The site on this target, a protein from Enterobacterales containing a prophage tail fiber N-terminal domain, poses a mixed chemical problem. A binder must cover a long helix bearing hydrophobic side chains, alanines and glutamates, along with neighboring strands and loops where polar and nonpolar groups mingle. Structures and effects on binding are all a model's estimates, presumably reasonable but not measured.

Target sequence: MSVLISGVLTDGAGLPMSGYHIILKARQNTSAVVMRTVATVVTGSAGEYAFGAQTGRYDVYLRSCIEREYCVGDISVYDDSKPGTLNDFLTALDEGDLKPDVVKRFEEMVAQAQQSAEAAAESERQAGQHVADAQQIKSDCETLADNVQQNAEDV

Starting binder, a 73-residue minibinder with two helices: SREEMIKRLKELLKEAQEILESLKEQLAKVMSFMKIIPGDKNLMELKEDLTIAIIQVEVLINQYKKMIKKLES

This is the structural model for those sequences.
């Protein structure tokens, strides 16, 4: 029995995430944990997707054309699950979320998010320096072009 | 207690929302950088990293909101 998962992926700027691969990897309940890719769906030009998911527990990955694969969470699909968006399934409360230590788990998740944001801030600062260097090169080139034109006119 | 748990989750939600705002500001800066040097591989990778991080934090925020709503009901 498959459950329809459909919707539109948008980025943090509200723009469609076109051409992204949504990858479901099944968890195995064995003494040796093995992850297997069981589905791959590509978003359309408006970021749209639609696929059927069998019952089970999956880790969900996103990958763009730059071939980095990122886990964005996990989903559980039950026989009585209703059709919905990928985000509906990613944000659903499951039995792990009902354990007595749920607040501690959520504290850990925020701490991991903070670490990721700090790494991104460092990368953004470094990118800003590279852009500043490129802008200086462009300004230098414009000055040289002006000097060449002026010299030609003087001859 | 239930009320103490709700209070703590609301604090975590606020923290996650602040992280989300910071990531969105960083993404906006990176996108402006990409206008200056189009096609730069490092900027493209950083944009992707930020896009995914934003999705991850939005999932957390929605989970917190759903848990708070369940506990308040």
């Amino acid at each position: 029995m498959s459950v329809l998962i459909s919707g539109v992926l948008t980025d943090g700027a509200g723009l469609p995430m076109s051409g992204y691969h949504i990858i479901l990897k099944a968890r195995q309940n064995t003494s040796a944990v093995v992850m297997r890719t069981v589905a791959t769906v590509v978003t359309g030009s408006a970021g749209e997707y639609a696929f059927g998911a069998q019952t089970g527990r999956y880790d969900v990955y996103l990958r763009s054309c730059i071939e980095r694969e990122y886990c964005v969470g996990d989903i559980s699909v039950y026989d009585d699950s209703k059709p919905g968006t990928l985000n509906d399934f990613l944000t659903a409360l499951d039995e792990g979320d009902l354990k007595p230590d749920v607040v501690k788990r959520f504290e850990e998740m925020v701490a991991q998010a903070q670490q990721s944001a700090e790494a991104a801030a460092e990368s953004e600062r470094q990118a800003g320096q590279h852009v500043a260097d490129a802008q200086q090169i462009k300004s230098d080139c414009e000055t040289l072009a002006d000097n060449v034109q002026q010299n030609a006119e003087d001859v | 207690s239930r009320e103490e748990m709700i209070k703590r989750l609301k604090e975590l939600l606020k923290e996650a929302q602040e992280i989300l705002e910071s990531l969105k500001e960083q993404l906006a800066k990176v996108m402006s950088f990409m206008k200056i040097i189009p096609g730069d591989k490092n900027l493209m990778e950083l944009k992707e990293d930020l896009t995914i991080a934003i999705i991850q934090v939005e999932v957390l925020i929605n989970q917190y909101k759903k848990m708070i709503k369940k506990l308040e009901s």

Each variant changes the baseline, the best design so far. Changed positions belong to the binder, and their contact partners to the target.

## Variant 1: I52V/Y64W

The I52V/Y64W variant is predicted to be no different from the baseline in binding. In helix 2, the shorter Val52 keeps target Tyr70 but loses Leu62. Trp64 gives up tyrosine's hydrogen bond to the backbone of target Phe106, retains packing on Phe106 and Val110, and adds Met109. The gains and losses may cancel.

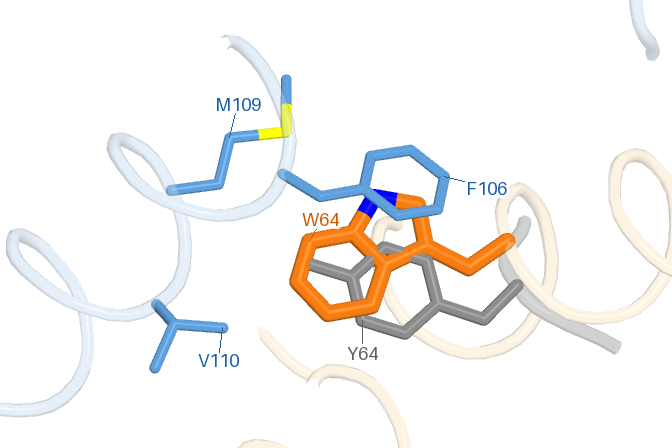
Y64W beside target Phe106, Met109 and Val110, with the old side chain gray, the new one orange and target residues blue. Only one of the repeated predictions is pictured each time, with dashes for its possible hydrogen bonds; the description keeps to bonds found in a majority of the models.

## Variant 2: E48D

With E48D, the baseline is expected to be matched. Although shorter, Asp48 in helix 2 preserves glutamate's hydrogen bonds to target Tyr20 and Ser64 and its packing on Ile66.

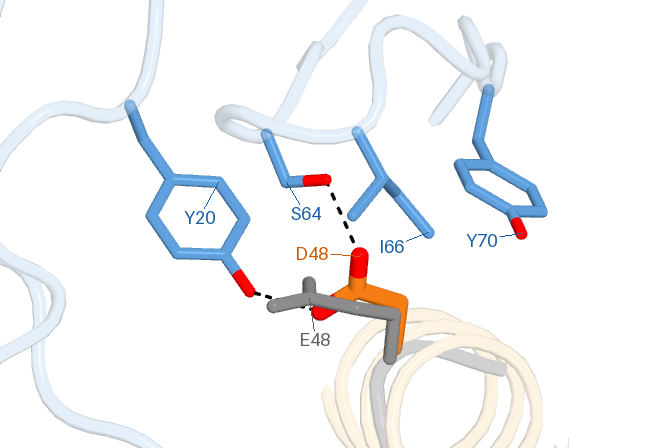
E48D with target Tyr20, Ser64, Ile66 and Tyr70.

## Variant 3: I37L/K66M

I37L/K66M binds about as tightly as the baseline in the model. Leu37, in the connecting loop, keeps target Val131 and adds Ala134. In helix 2, Met66 trades lysine's hydrogen bond to target Thr91 for broader packing across Thr91, Ala92 and Leu93, apparently an even exchange.

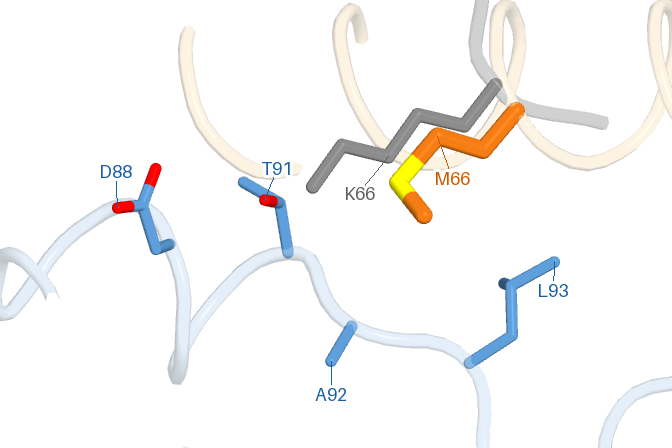
K66M with target Asp88, Thr91, Ala92 and Leu93.

## Variant 4: L27I

The L27I variant is indistinguishable from the baseline in predicted binding. Leu27 in helix 1 rests on target Gly12, whereas isoleucine finds no lasting partner. That contact may matter little, or a new salt bridge from binder Lys47 to target Asp11 may compensate.

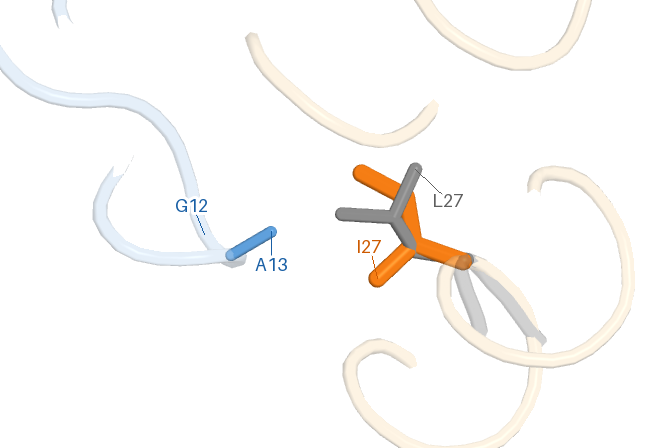
L27I near target Gly12 and Ala13.

## Variant 5: I19F/K70Q

If I19F/K70Q is adopted, the baseline is expected to remain the better binder. Ile19 in helix 1 packs on target Ala113 and Gln114, but Phe19 meets Ala117 instead, and binder Arg8 and Leu9 lose target Val103. Gln70 in helix 2 retains lysine's contact with target Leu98. The bulky ring may displace helix 1, although neither change is tested alone.

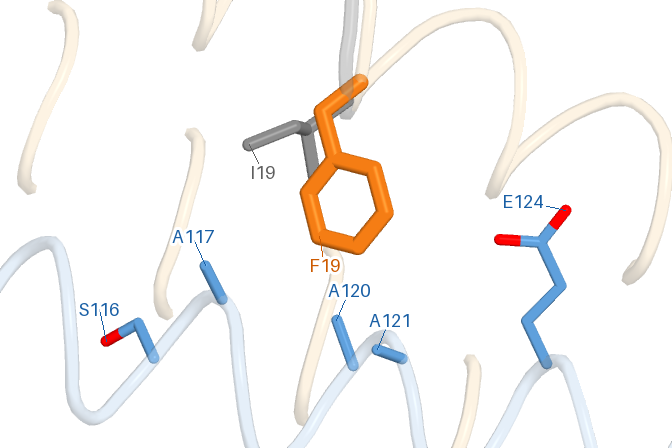
I19F with target Ser116, Ala117, Ala120, Ala121 and Glu124, the old binder superimposed on the new pose.

## Variant 6: L12I/E48P

L12I/E48P is predicted to bind less tightly than the baseline, and the model cannot place it reliably. Leu12 in helix 1 originally packs on target Phe106, Glu107 and Val110. Isoleucine might fit there less well, but Pro48 is the likelier cause, since proline lacks the backbone NH that supports a helix.

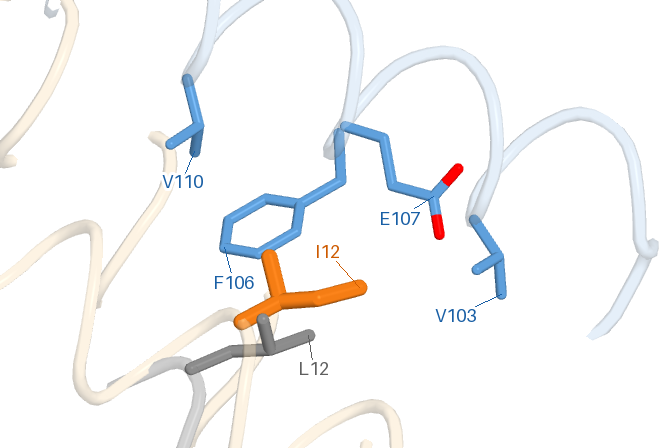
L12I with target Val103, Phe106, Glu107 and Val110.

## Variant 7: E45D

The E45D variant equals the baseline in computed binding. Glu45 in helix 2 forms a salt bridge with target Arg68, while the shorter aspartate only grazes Arg68 and Ile66. Binder Asp49 also pairs with this arginine, which may make the loss tolerable.

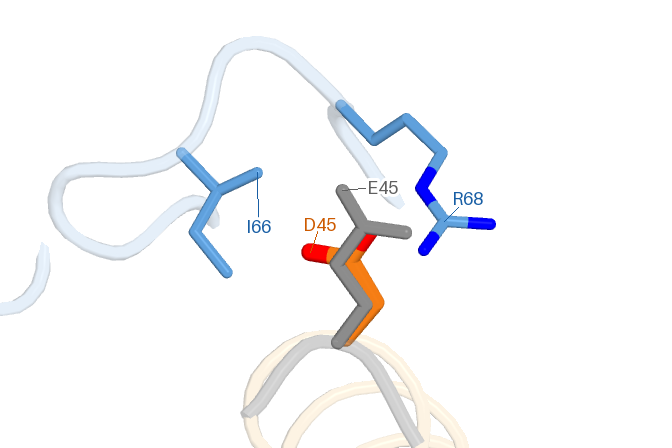
E45D with target Ile66 and Arg68.

## Variant 8: S32E/E45R

With S32E/E45R, the model expects the baseline to be matched. Position 32 in helix 1 has no persistent target contact as either residue. Arg45 forfeits the salt bridge and merely brushes target Arg68. Tolerance of charge reversal further suggests that this bridge is dispensable.

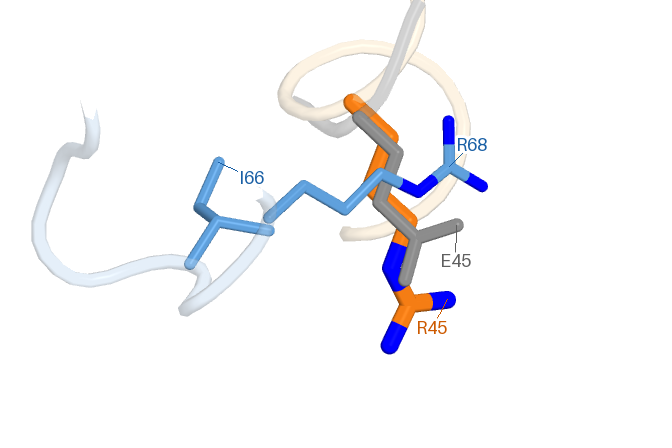
E45R with target Ile66 and Arg68.

## Variant 9: E48A

E48A is predicted to bind about as tightly as the baseline. Alanine cannot make glutamate's hydrogen bonds to target Tyr20 and Ser64, while binder Ile52 gains packing on Tyr20. This supports the inference that proline's backbone effect, more than lost hydrogen bonds, hurts variant 6.

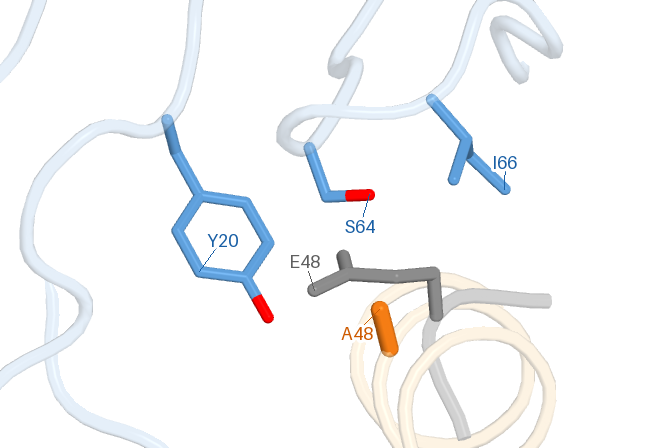
E48A with target Tyr20, Ser64 and Ile66.

## Variant 10: L12E/Y64F

The L12E/Y64F variant shows no predicted difference from the baseline. Glu12 loses leucine's packing on target Phe106 and Val110 and sits close to the like-charged Glu107. Phe64 still packs on Phe106 and Val110, without the hydrogen bond. The contacts do not explain why the seemingly unfavorable glutamate is tolerated.

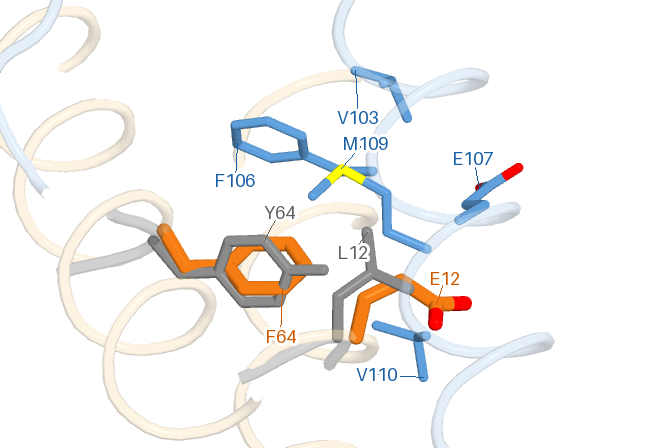
L12E/Y64F with target Val103, Phe106, Glu107, Met109 and Val110.

## Variant 11: I19M/K66A

If I19M/K66A is introduced, the baseline is predicted to stay the stronger binder. No dependable pose emerges, so new contacts cannot be assigned. Flexible methionine replaces the branched side chain on target Ala113 and Gln114, and alanine removes the group that hydrogen-bonds to and packs on target Thr91. Either could be responsible.

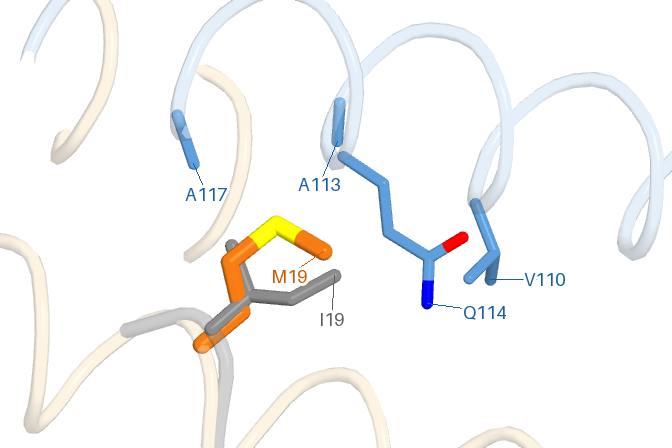
I19M with target Val110, Ala113, Gln114 and Ala117.

## Variant 12: Q63D/K66R

Q63D/K66R binds about as tightly as the baseline, by prediction. In helix 2, Asp63 exchanges glutamine's hydrogen bond to the target Leu90 backbone for bonds to Thr91 and the Ala92 backbone. Arg66 leaves Thr91 for the backbone of target Asn87, Asp88 and Leu90. This region apparently accepts alternative polar networks.

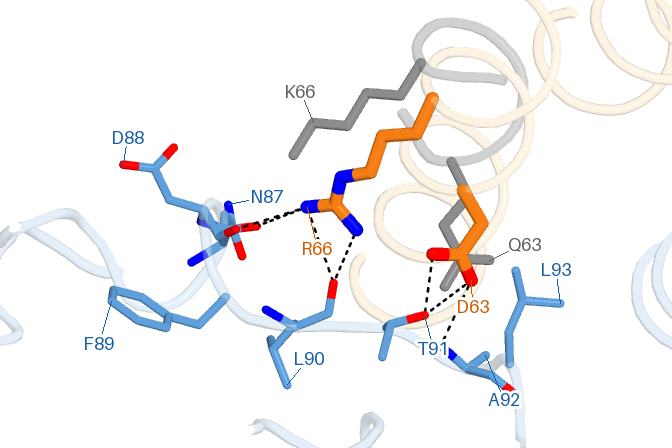
Q63D/K66R with target residues Asn87 through Leu93.

## Variant 13: L46I

The L46I variant is computed to be level with the baseline in binding. Leu46 in helix 2 packs on target Ser123 and Glu124, and isoleucine keeps only Ser123. The lost contact seems to contribute little.

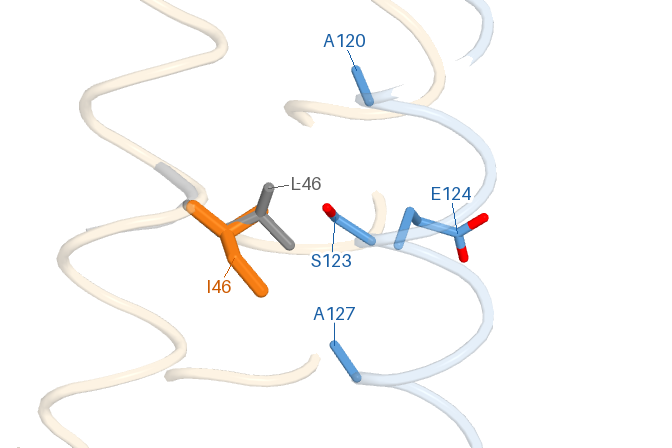
L46I with target Ala120, Ser123, Glu124 and Ala127.

## Variant 14: Q26I/I37L

With Q26I/I37L, the baseline is predicted to be outperformed by a wide margin. Gln26 in helix 1 packs on target Ala120 and Ala121 and hydrogen-bonds to the Ala121 backbone. Ile26 loses that bond but extends the packing to Glu124, and its hydrocarbon plausibly suits the alanine surface better. Leu37 contacts target Val131, as isoleucine does. Since I37L also appears in the neutral variant 3, Q26I is the likelier contributor, though it is not isolated. Both changes enter the baseline.

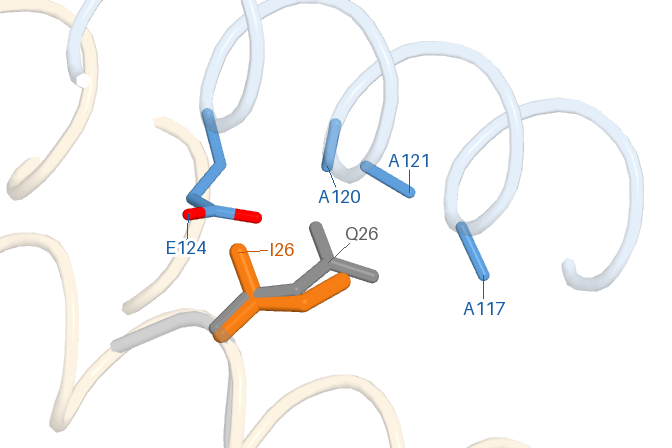
Q26I with target Ala117, Ala120, Ala121 and Glu124.

## Variant 15: L23F

L23F is predicted to bind more tightly than the new baseline. Leu23 in helix 1 reaches only target Ala117, whereas phenylalanine covers Ser116, Ala117 and Ala120, although binder Leu50 loses Ala120. These small target side chains probably leave room for a ring to lie against the helix. The change is carried forward.

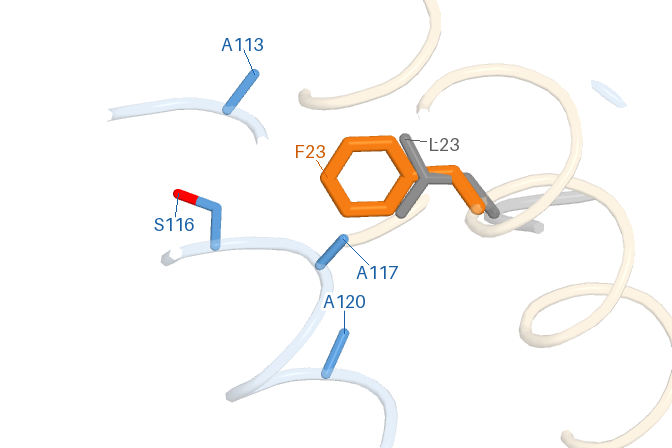
L23F with target Ala113, Ser116, Ala117 and Ala120.

## Variant 16: L12E/I26K

The L12E/I26K variant is predicted to be a far weaker binder than the baseline. Glu12 has no stable target contact. Lys26 leaves target Ala120, Ala121 and Glu124 for Phe106, Glu107 and Val110, the patch formerly under Leu12, indicating a large shift of helix 1. L12E is tolerated in variant 10, so a charge facing the alanines is the likelier problem, but the changes may act together.

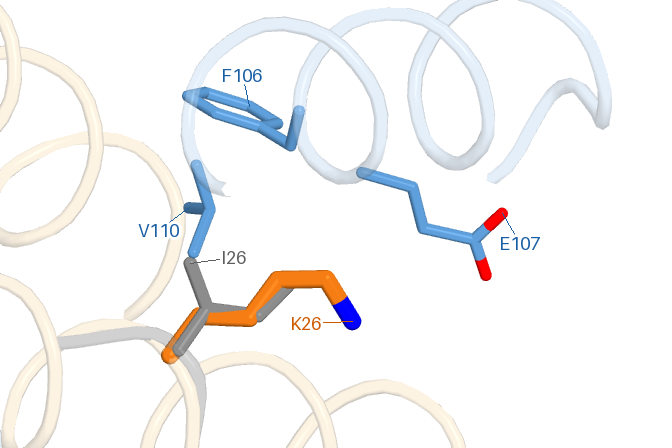
I26K with target Phe106, Glu107 and Val110, the old binder superimposed on the new pose.

## Variant 17: F33Y

With F33Y, the baseline is expected to be equaled. Tyr33 in helix 1 keeps phenylalanine's packing on target Glu124, Ala127, Gly128 and Val131 and adds a hydrogen bond to Glu124. Binder Lys47 loses its salt bridge to target Asp11, which may offset any gain.

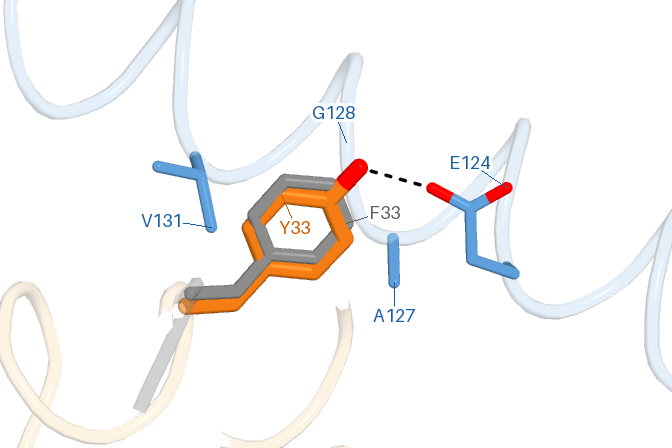
F33Y with target Glu124, Ala127, Gly128 and Val131.

## Final design and site preferences

The best design is variant 15, carrying L23F/Q26I/I37L. It has a confidently modelled interface and is predicted to bind far better than the start.

Final sequence: SREEMIKRLKELLKEAQEILESFKEILAKVMSFMKILPGDKNLMELKEDLTIAIIQVEVLINQYKKMIKKLES

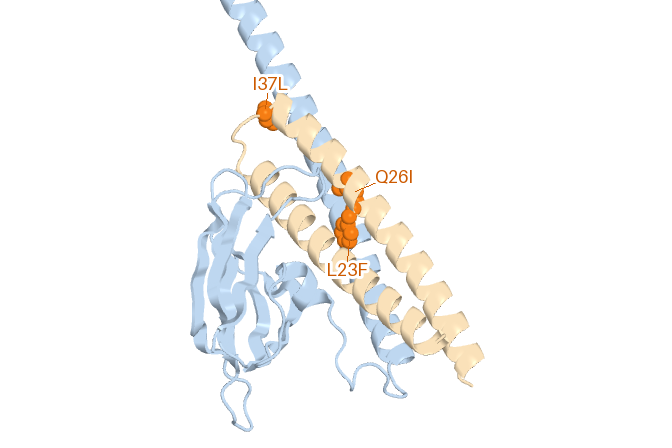
The final complex, with the target pale blue, the binder pale orange and side chains that differ from the start as orange spheres.

The predictions favor nonpolar coverage of the target helix from Ala113 to Ala121: an aromatic ring at binder position 23, a branched hydrophobic residue at 26, and probably isoleucine at 19. Aromatic residues fit at 33, facing target Ala127 to Val131, and at 64, facing Phe106, with no evident benefit from a hydroxyl. Binder Ile55 and Val59 pack on target Val72 and Leu90, respectively, and Asp49 pairs with Arg68, but these positions are untested.

Polar contacts appear more negotiable. Positions 45 and 48 tolerate losing theirs, 63 accepts aspartate alongside Arg66, and 66 accommodates long side chains, charged or not. The predictions argue against proline at 48, lysine at 26, phenylalanine or methionine at 19, and possibly alanine at 66, although each is tested only alongside another change.